# Design review: a nanobody against bacterial large ribosomal subunit protein uL18

Target sequence: MMKKISKDPKKRRKKRVSGNIFGTKEKPRISPFLSNRFTYIQIIDDVQRKTLTSYSSLKLARSNKHSKGKKVDEAKIVGLELAKQARKLGVTKAIFDRGLYAYKGRVRALAEGLREGGLKI

Starting nanobody, numbered sequentially rather than by an antibody scheme: QLQLVESGGGLVQPGGSLRLSCAASGFTFSNYFMAWVRQPHGKGLEYIATIFPNDGEAWYSDSVKGRFTISRDNAKNTLYLQMNSLKPEDTAMYYCARLSNRGGGDEIDYKGQGTQVTVSS

Predicted structure:
Amino acid sequence: MMKKISKDPKKRRKKRVSGNIFGTKEKPRISPFLSNRFTYIQIIDDVQRKTLTSYSSLKLARSNKHSKGKKVDEAKIVGLELAKQARKLGVTKAIFDRGLYAYKGRVRALAEGLREGGLKI
Amino acid sequence: QLQLVESGGGLVQPGGSLRLSCAASGFTFSNYFMAWVRQPHGKGLEYIATIFPNDGEAWYSDSVKGRFTISRDNAKNTLYLQMNSLKPEDTAMYYCARLSNRGGGDEIDYKGQGTQVTVSS
């Protein structure tokens, strides 16, 4: 009976994703946070339990790099800027922790921006 | 054990001020978005202010912008809400909330017991 609980693909995918993602200083975890109010992304060292750096659509809105476009366009720039900050810290690779977010819309745009900024994810 | 304990609510005259506090324990406070949400009697939850991890950047709803200030002290694991120019429509139960840093789940992953704020003559 216990082994058949894994036949639910949604439960298996959720359990696998949450249980397997752990960032280190050398390969930290990138955690997106997507709400109707803003887009936020941070780079986390789970060993030290420390956020190494972060960026947001709020910070973008206050910069000269502001995009007046859709949230997807903002998300790409947020990803690009975070990657630039990560490279200044010597971070070249990371684990993109999209959790249960579908790989589309803002999530995809964030990942594309991170890659354009030079992070291997 | 994870705890969020709010304090500082009470009865105040219109135009008055209150300062709410939220003592956090059982998690790495500095890694999490924290928020104040409120629930007027018989109504749903309203996000009023959100404070970002690390740099303390904040978002405010239009209903409180310019009157309320969210802040955090990561060394003391404490979240604050300074409420000035209080109005009768600010009457509500105020909750300290932790927002998830894992993708795809509920935005609020833990909420305290709340503290009542009543603005009345």

All structures and binding outcomes here are computer predictions, not measurements.

## CDR1 and CDR2 around target F38 and K59

The first mutant carried T50S in CDR2, where the threonine only grazed target R37 and F38. It showed reduced predicted binding compared with the starting design. No reliable binding pose emerged. Serine lacks threonine's methyl group, which may have supported local packing, although such faint contacts explained little.

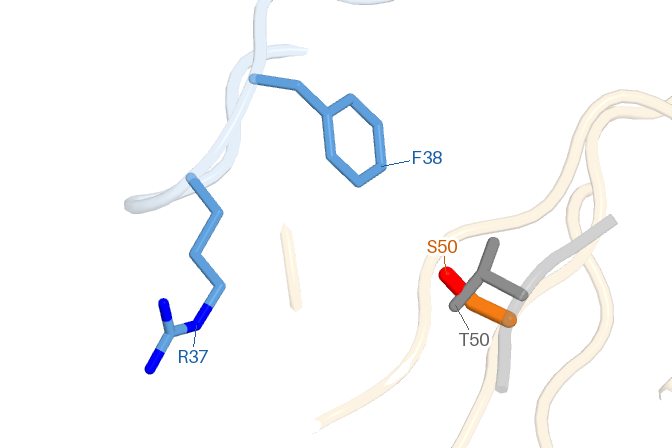
T50S beside target R37 and F38, with the old side chain in gray, the new one in orange and target residues in blue. These views use one predicted model apiece and draw its polar contacts as dashes; the text goes by what most predictions agree on, which may be fewer bonds.

F33D replaced a CDR1 phenylalanine that lay against three target aromatics, F33, F38 and Y40. The computed verdict was a large loss against the starting design. The mutant could not be placed with confidence, probably because aspartate is costly to strip of water and offered those rings little nonpolar surface.

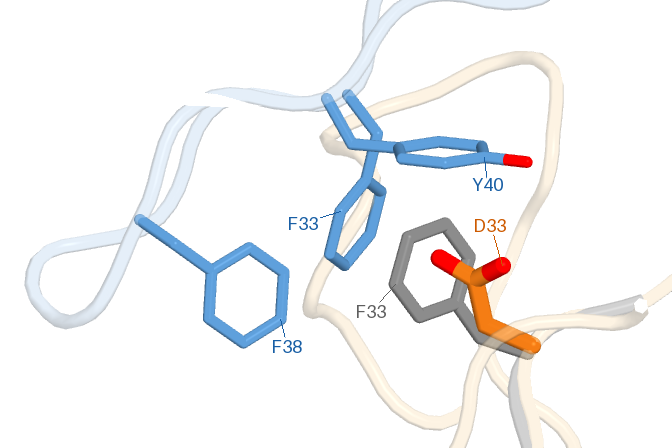
F33D laid onto the earlier design's pose, with target F33, F38 and Y40.

F52M changed a CDR2 ring that contacted target F38, Y40, S56 and L58. Judged against the starting design, its predicted hold was looser. The model gave no dependable arrangement for the complex. Methionine is also hydrophobic, so this site may have needed the flat, rigid shape of the ring.

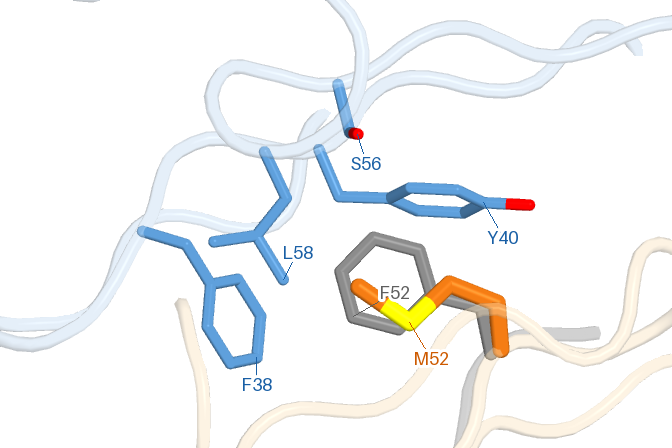
F52M laid onto the earlier design's pose, with target F38, Y40, S56 and L58.

W59K put lysine in place of a CDR2 tryptophan that rested on target R37 and F38. Its predicted effect on binding was unfavorable, and its pose was uncertain. The change removed a broad surface suited to both arginine and phenylalanine, and likely brought a repelling positive charge near target R37.

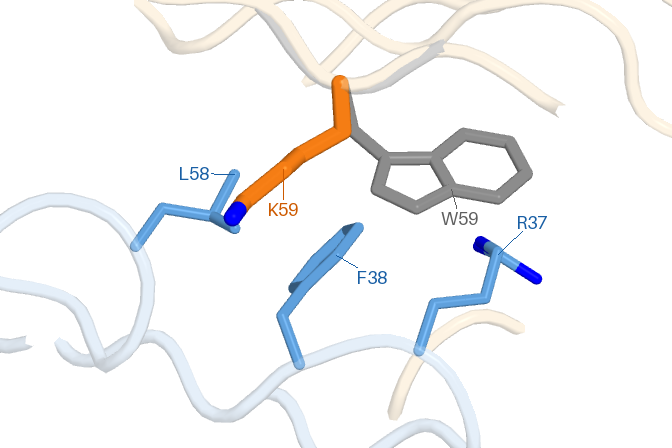
W59K laid onto the earlier design's pose, with target R37, F38 and L58.

D55Q altered the CDR2 aspartate that formed a salt bridge with K59, on a target helix. The change decreased the binder's predicted affinity. No trustworthy pose was available to inspect, but neutral glutamine cannot form an ion pair, which plausibly accounted for the loss.

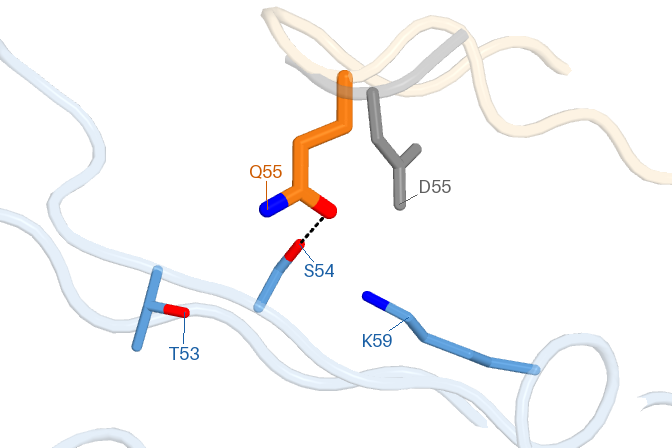
D55Q with target T53, S54 and K59.

F52Y added a hydroxyl to the CDR2 ring seated among target F38, Y40, S56 and L58. When it was modeled, the complex was greatly destabilized, with no convincing pose. The hydroxyl may have lacked room or a hydrogen-bond partner. Together with F52M, this suggested a site closely fitted to phenylalanine. The starting sequence remained the best design so far.

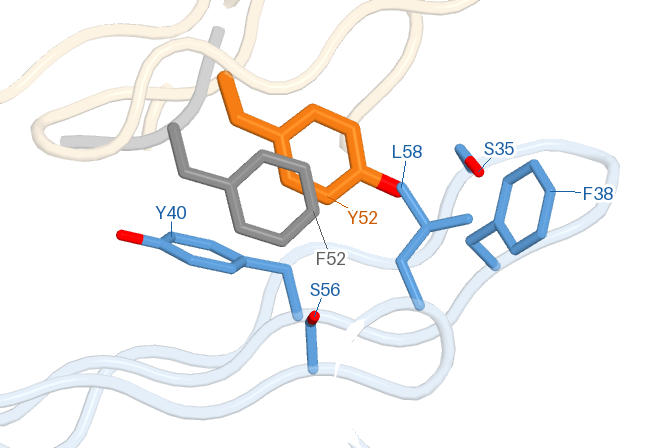
F52Y with target S35, F38, Y40, S56 and L58.

## The binder loops along the target's strands

T28W enlarged a CDR1 threonine that only brushed target R49. The mutant showed greatly improved predicted binding and became the best design so far. The tryptophan lay against target I44 and R49, probably because its large ring could reach nonpolar surface that threonine could not.

The pose also shifted. Binder R102 gained a backbone-to-backbone hydrogen bond with target L100, while binder N31 lost its hydrogen bonds to the backbone of target R49 and T51, and the binder N101 backbone lost its bond to target R29. The benefit may therefore have come from the new seating as well as the ring. T28W was carried forward.

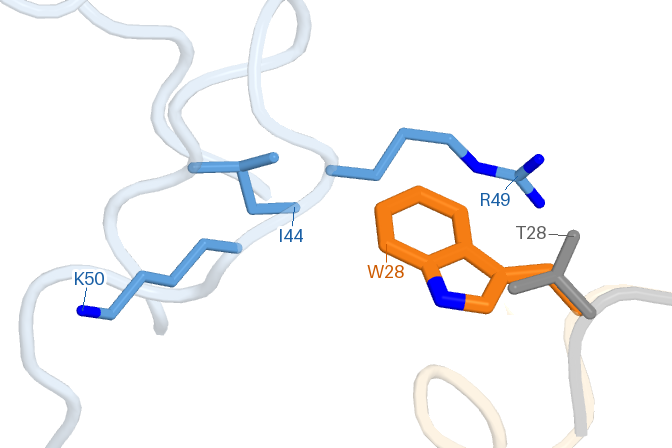
T28W with target I44, R49 and K50, the old binder laid onto the new pose.

P53I, made on the T28W design, replaced a CDR2 proline that sat against target Y40. The predicted verdict was a loss. Isoleucine only skimmed target Y40, Q42 and T51, and the pose moved. Binder F52 lost contact with target S56, although binder W59 reached target L58 and binder R102 drew away from the like-charged target R29. Proline's compact ring may have held the loop in a shape that fitted target Y40.

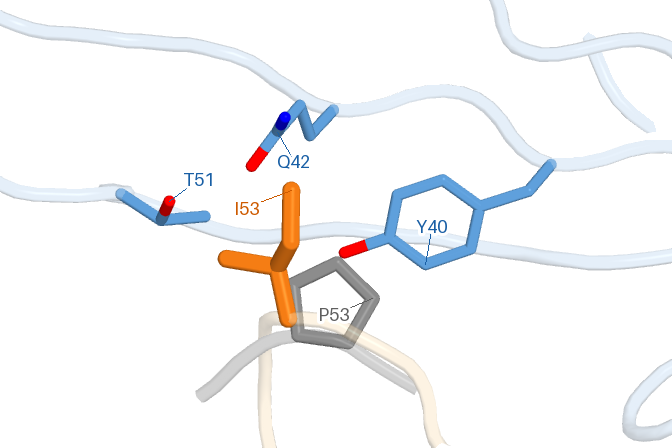
P53I with target Y40, Q42 and T51.

N101V changed a CDR3 asparagine in marginal contact with target S31 and P32. Against the best design so far, its modeled grip was looser. Valine made only glancing contact with target P32, F33 and Y101, and the backbone hydrogen bond between binder R102 and target L100 disappeared. Valine branches close to the backbone and may have disturbed the loop without adding useful packing.

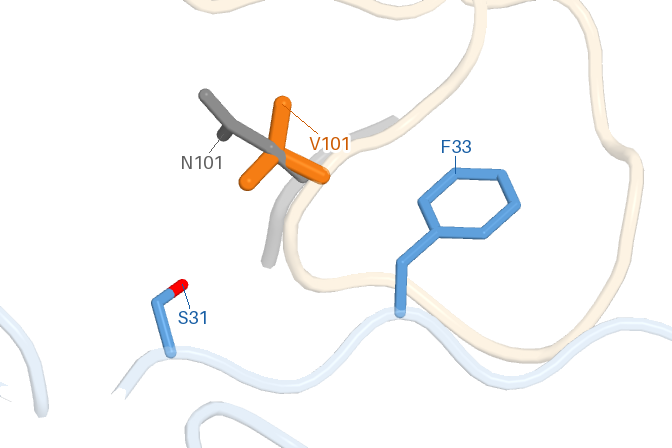
N101V with target S31 and F33.

## Binder positions facing target Y40

F33M exchanged the CDR1 ring that met target F33, F38 and Y40 for methionine. Its computed effect on binding was favorable, making T28W/F33M the best design so far and the basis for what followed. Methionine kept the same aromatic partners, while the binder N31 backbone gained a hydrogen bond to target Q42 and binder W59 gained contact with target L58. A flexible nonpolar chain probably fitted among the rings in a way that let neighboring residues settle closer.

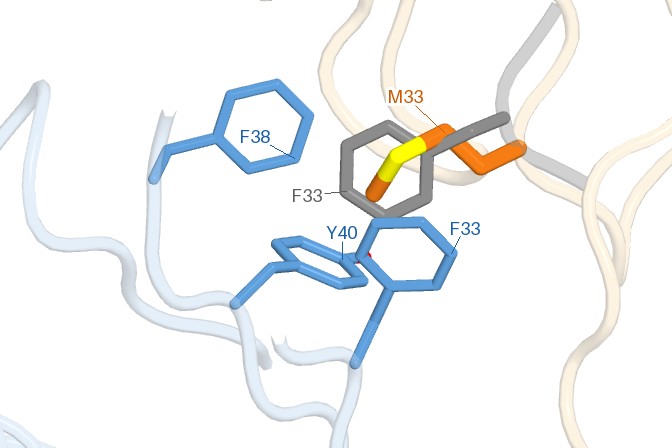
F33M with target F33, F38 and Y40.

P53M introduced methionine at the CDR2 proline that leaned on target Y40. The change sharply decreased predicted affinity relative to T28W/F33M. Methionine still touched target Y40, but binder W28 lost target I44, binder N54 lost target T51, and binder N31 lost its bond to target Q42. As with isoleucine, a longer side chain and a freer backbone seemed to unsettle contacts beyond the changed position.

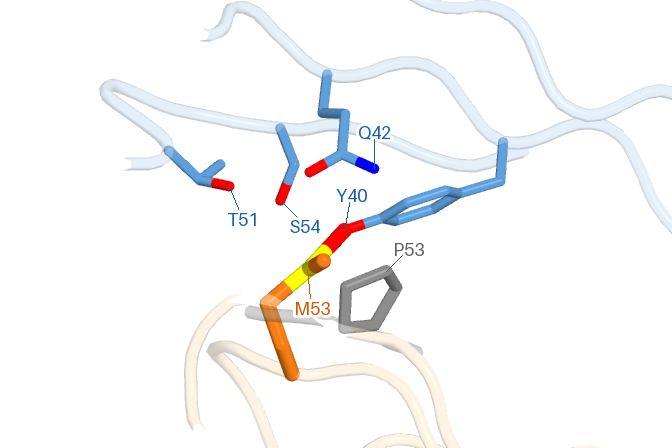
P53M with target Y40, Q42, T51 and S54.

M33A shortened the CDR1 methionine nestled among target F33, F38 and Y40. In the model, the complex was destabilized. Alanine made no lasting contact with the target. Binder F52 gained target F33 but lost target S56, and binder framework residue E107 gained packing and a hydrogen bond with target S35. These adjustments apparently could not replace a side chain long enough to reach the rings.

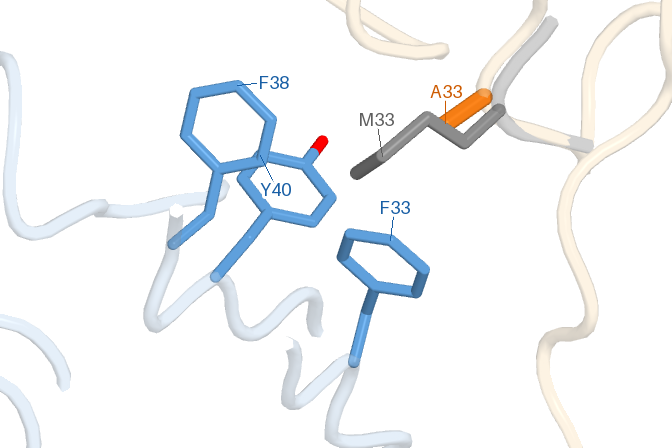
M33A with target F33, F38 and Y40.

M33D placed a negative charge where that same methionine met target F33, F38 and Y40. Compared with the best design so far, the predicted hold was far looser, and no reliable pose was found. This echoed F33D and suggested that burying a charge against the aromatic patch cost more than simply losing the contact.

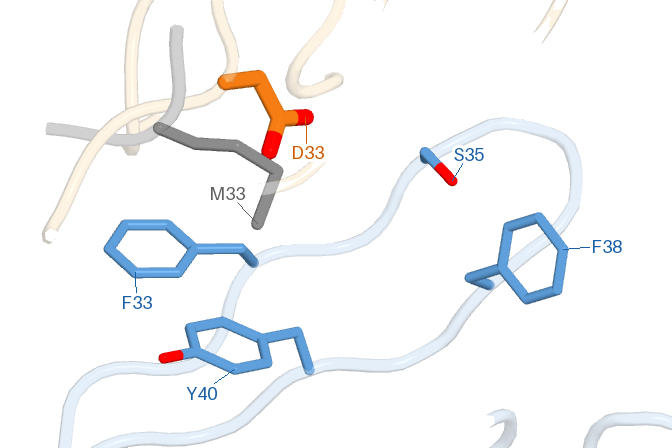
M33D with target F33, S35, F38 and Y40.

P53F put an aromatic ring at the CDR2 proline next to target Y40. The predicted effect was strongly unfavorable, and the binder's placement became uncertain. Isoleucine, methionine and phenylalanine had now all fallen short, which suggested that proline's small size or backbone constraint mattered more than extra hydrophobic surface.

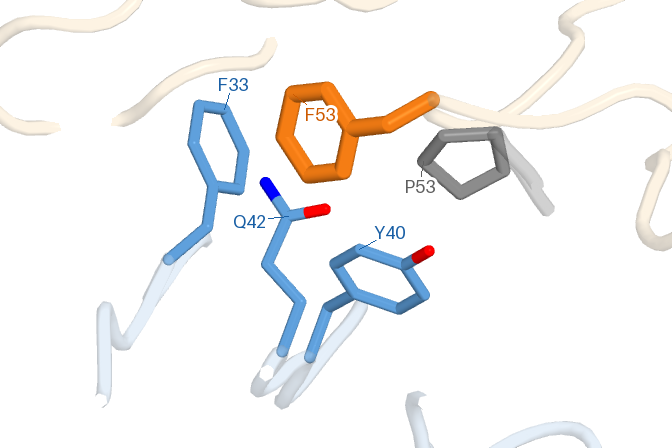
P53F with target F33, Y40 and Q42.

## CDR2 and CDR3 around target F33, R37 and F38

W59M replaced the CDR2 tryptophan that by now spanned target R37, F38 and L58. The change lowered the expected affinity relative to T28W/F33M. Methionine kept those partners, but other contacts were lost: binder W28 with target I44, binder E57 with target S56, and binder R102 with target L100. New hydrogen bonds from binder N31 and N101 to target T51 and R29, respectively, and packing of binder E57 against target R62 did not compensate. Taken with W59K, this suggested that the broad ring mattered, beyond merely avoiding a positive charge.

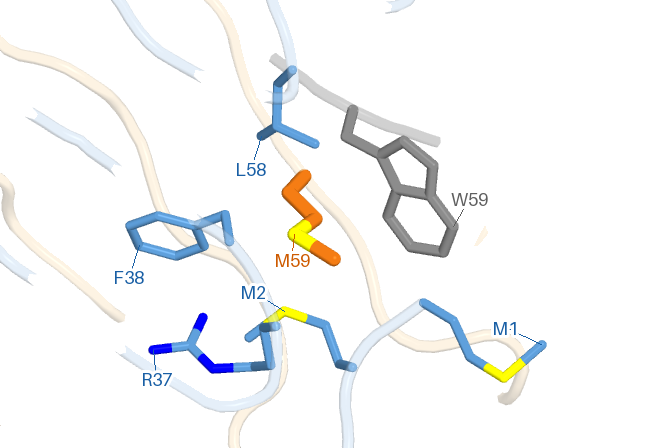
W59M with target M1, M2, R37, F38 and L58.

T50Y enlarged the CDR2 threonine, which in the best design so far rested against target F38. Modeling this mutant gave a less stable complex. Tyrosine kept that contact, but binder framework residue Y47 no longer lay against target R37, possibly because the new ring crowded it. With serine also disfavored, threonine appeared to be about the size this space allowed.

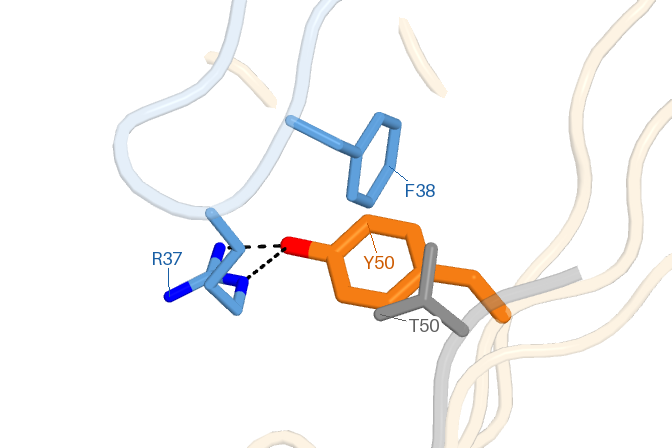
T50Y with target R37 and F38.

L99W changed a CDR3 leucine that contacted target F33. The mutant showed weaker predicted binding than T28W/F33M. Tryptophan reached both target F33 and F38, and the pose shifted. Binder N101 gained backbone hydrogen bonds to target R29 and S31 and contact with target I44. However, binder W28 lost target I44, and binder R102 lost its backbone bond to target L100. The added bulk probably pushed the binder away from a better overall fit.

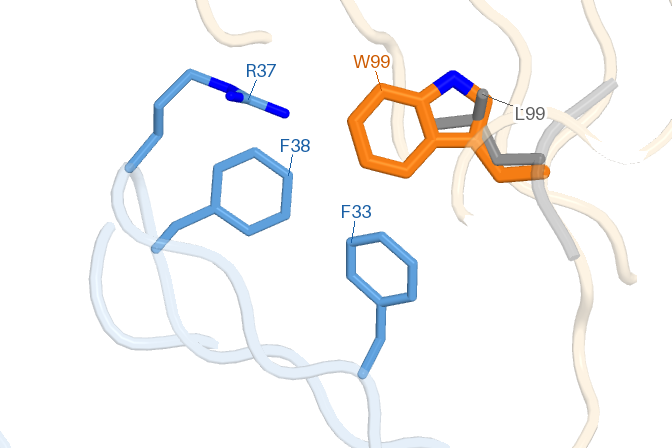
L99W with target F33, R37 and F38, the old binder laid onto the new pose.

## The interface as a whole

The best design overall was T28W/F33M, predicted to bind far better than the starting nanobody, with a confidently modeled interface.

Final sequence: QLQLVESGGGLVQPGGSLRLSCAASGFWFSNYMMAWVRQPHGKGLEYIATIFPNDGEAWYSDSVKGRFTISRDNAKNTLYLQMNSLKPEDTAMYYCARLSNRGGGDEIDYKGQGTQVTVSS

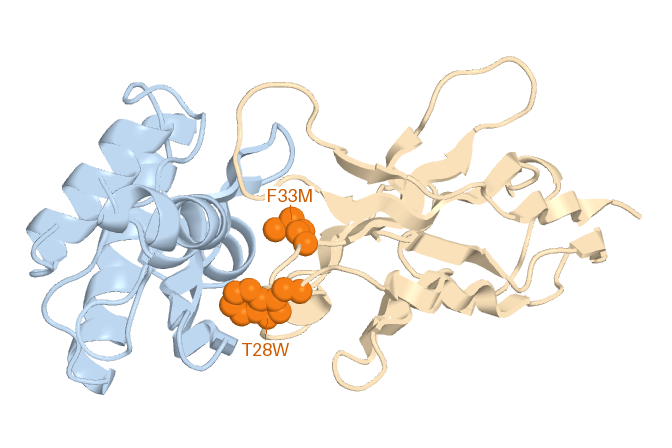
The whole final complex, with the target in pale blue, the binder in pale orange and the T28W/F33M side chains as orange spheres.

The predictions favored closely fitted, mostly nonpolar cover for target F33, F38 and Y40. On the binder, that meant flexible methionine at 33, threonine at 50, phenylalanine at 52, compact proline at 53 and leucine at 99. Broad rings were favored on either side, with binder W28 on target I44 and R49, and binder W59 on target R37, F38 and L58.

Around this core, the favored design paired opposite charges: binder D55 with target K59, binder E57 with target R62, binder E107 with target R37, and binder R102 with target D97. Only the D55 pair was probed directly. Binder W28's contact with target I44 and binder R102's backbone bond to target L100 also looked worth preserving, since each vanished in several mutants predicted to bind less well.

The predictions argued most strongly against aspartate at binder position 33, tyrosine at 52, and methionine or phenylalanine at 53. They also disfavored trimming 33 to alanine, neutralizing 55, removing the rings at 52 or 59, resizing 50, enlarging 99 and placing valine at 101. Added bulk was favored only at 28, where the original side chain had scarcely reached the target.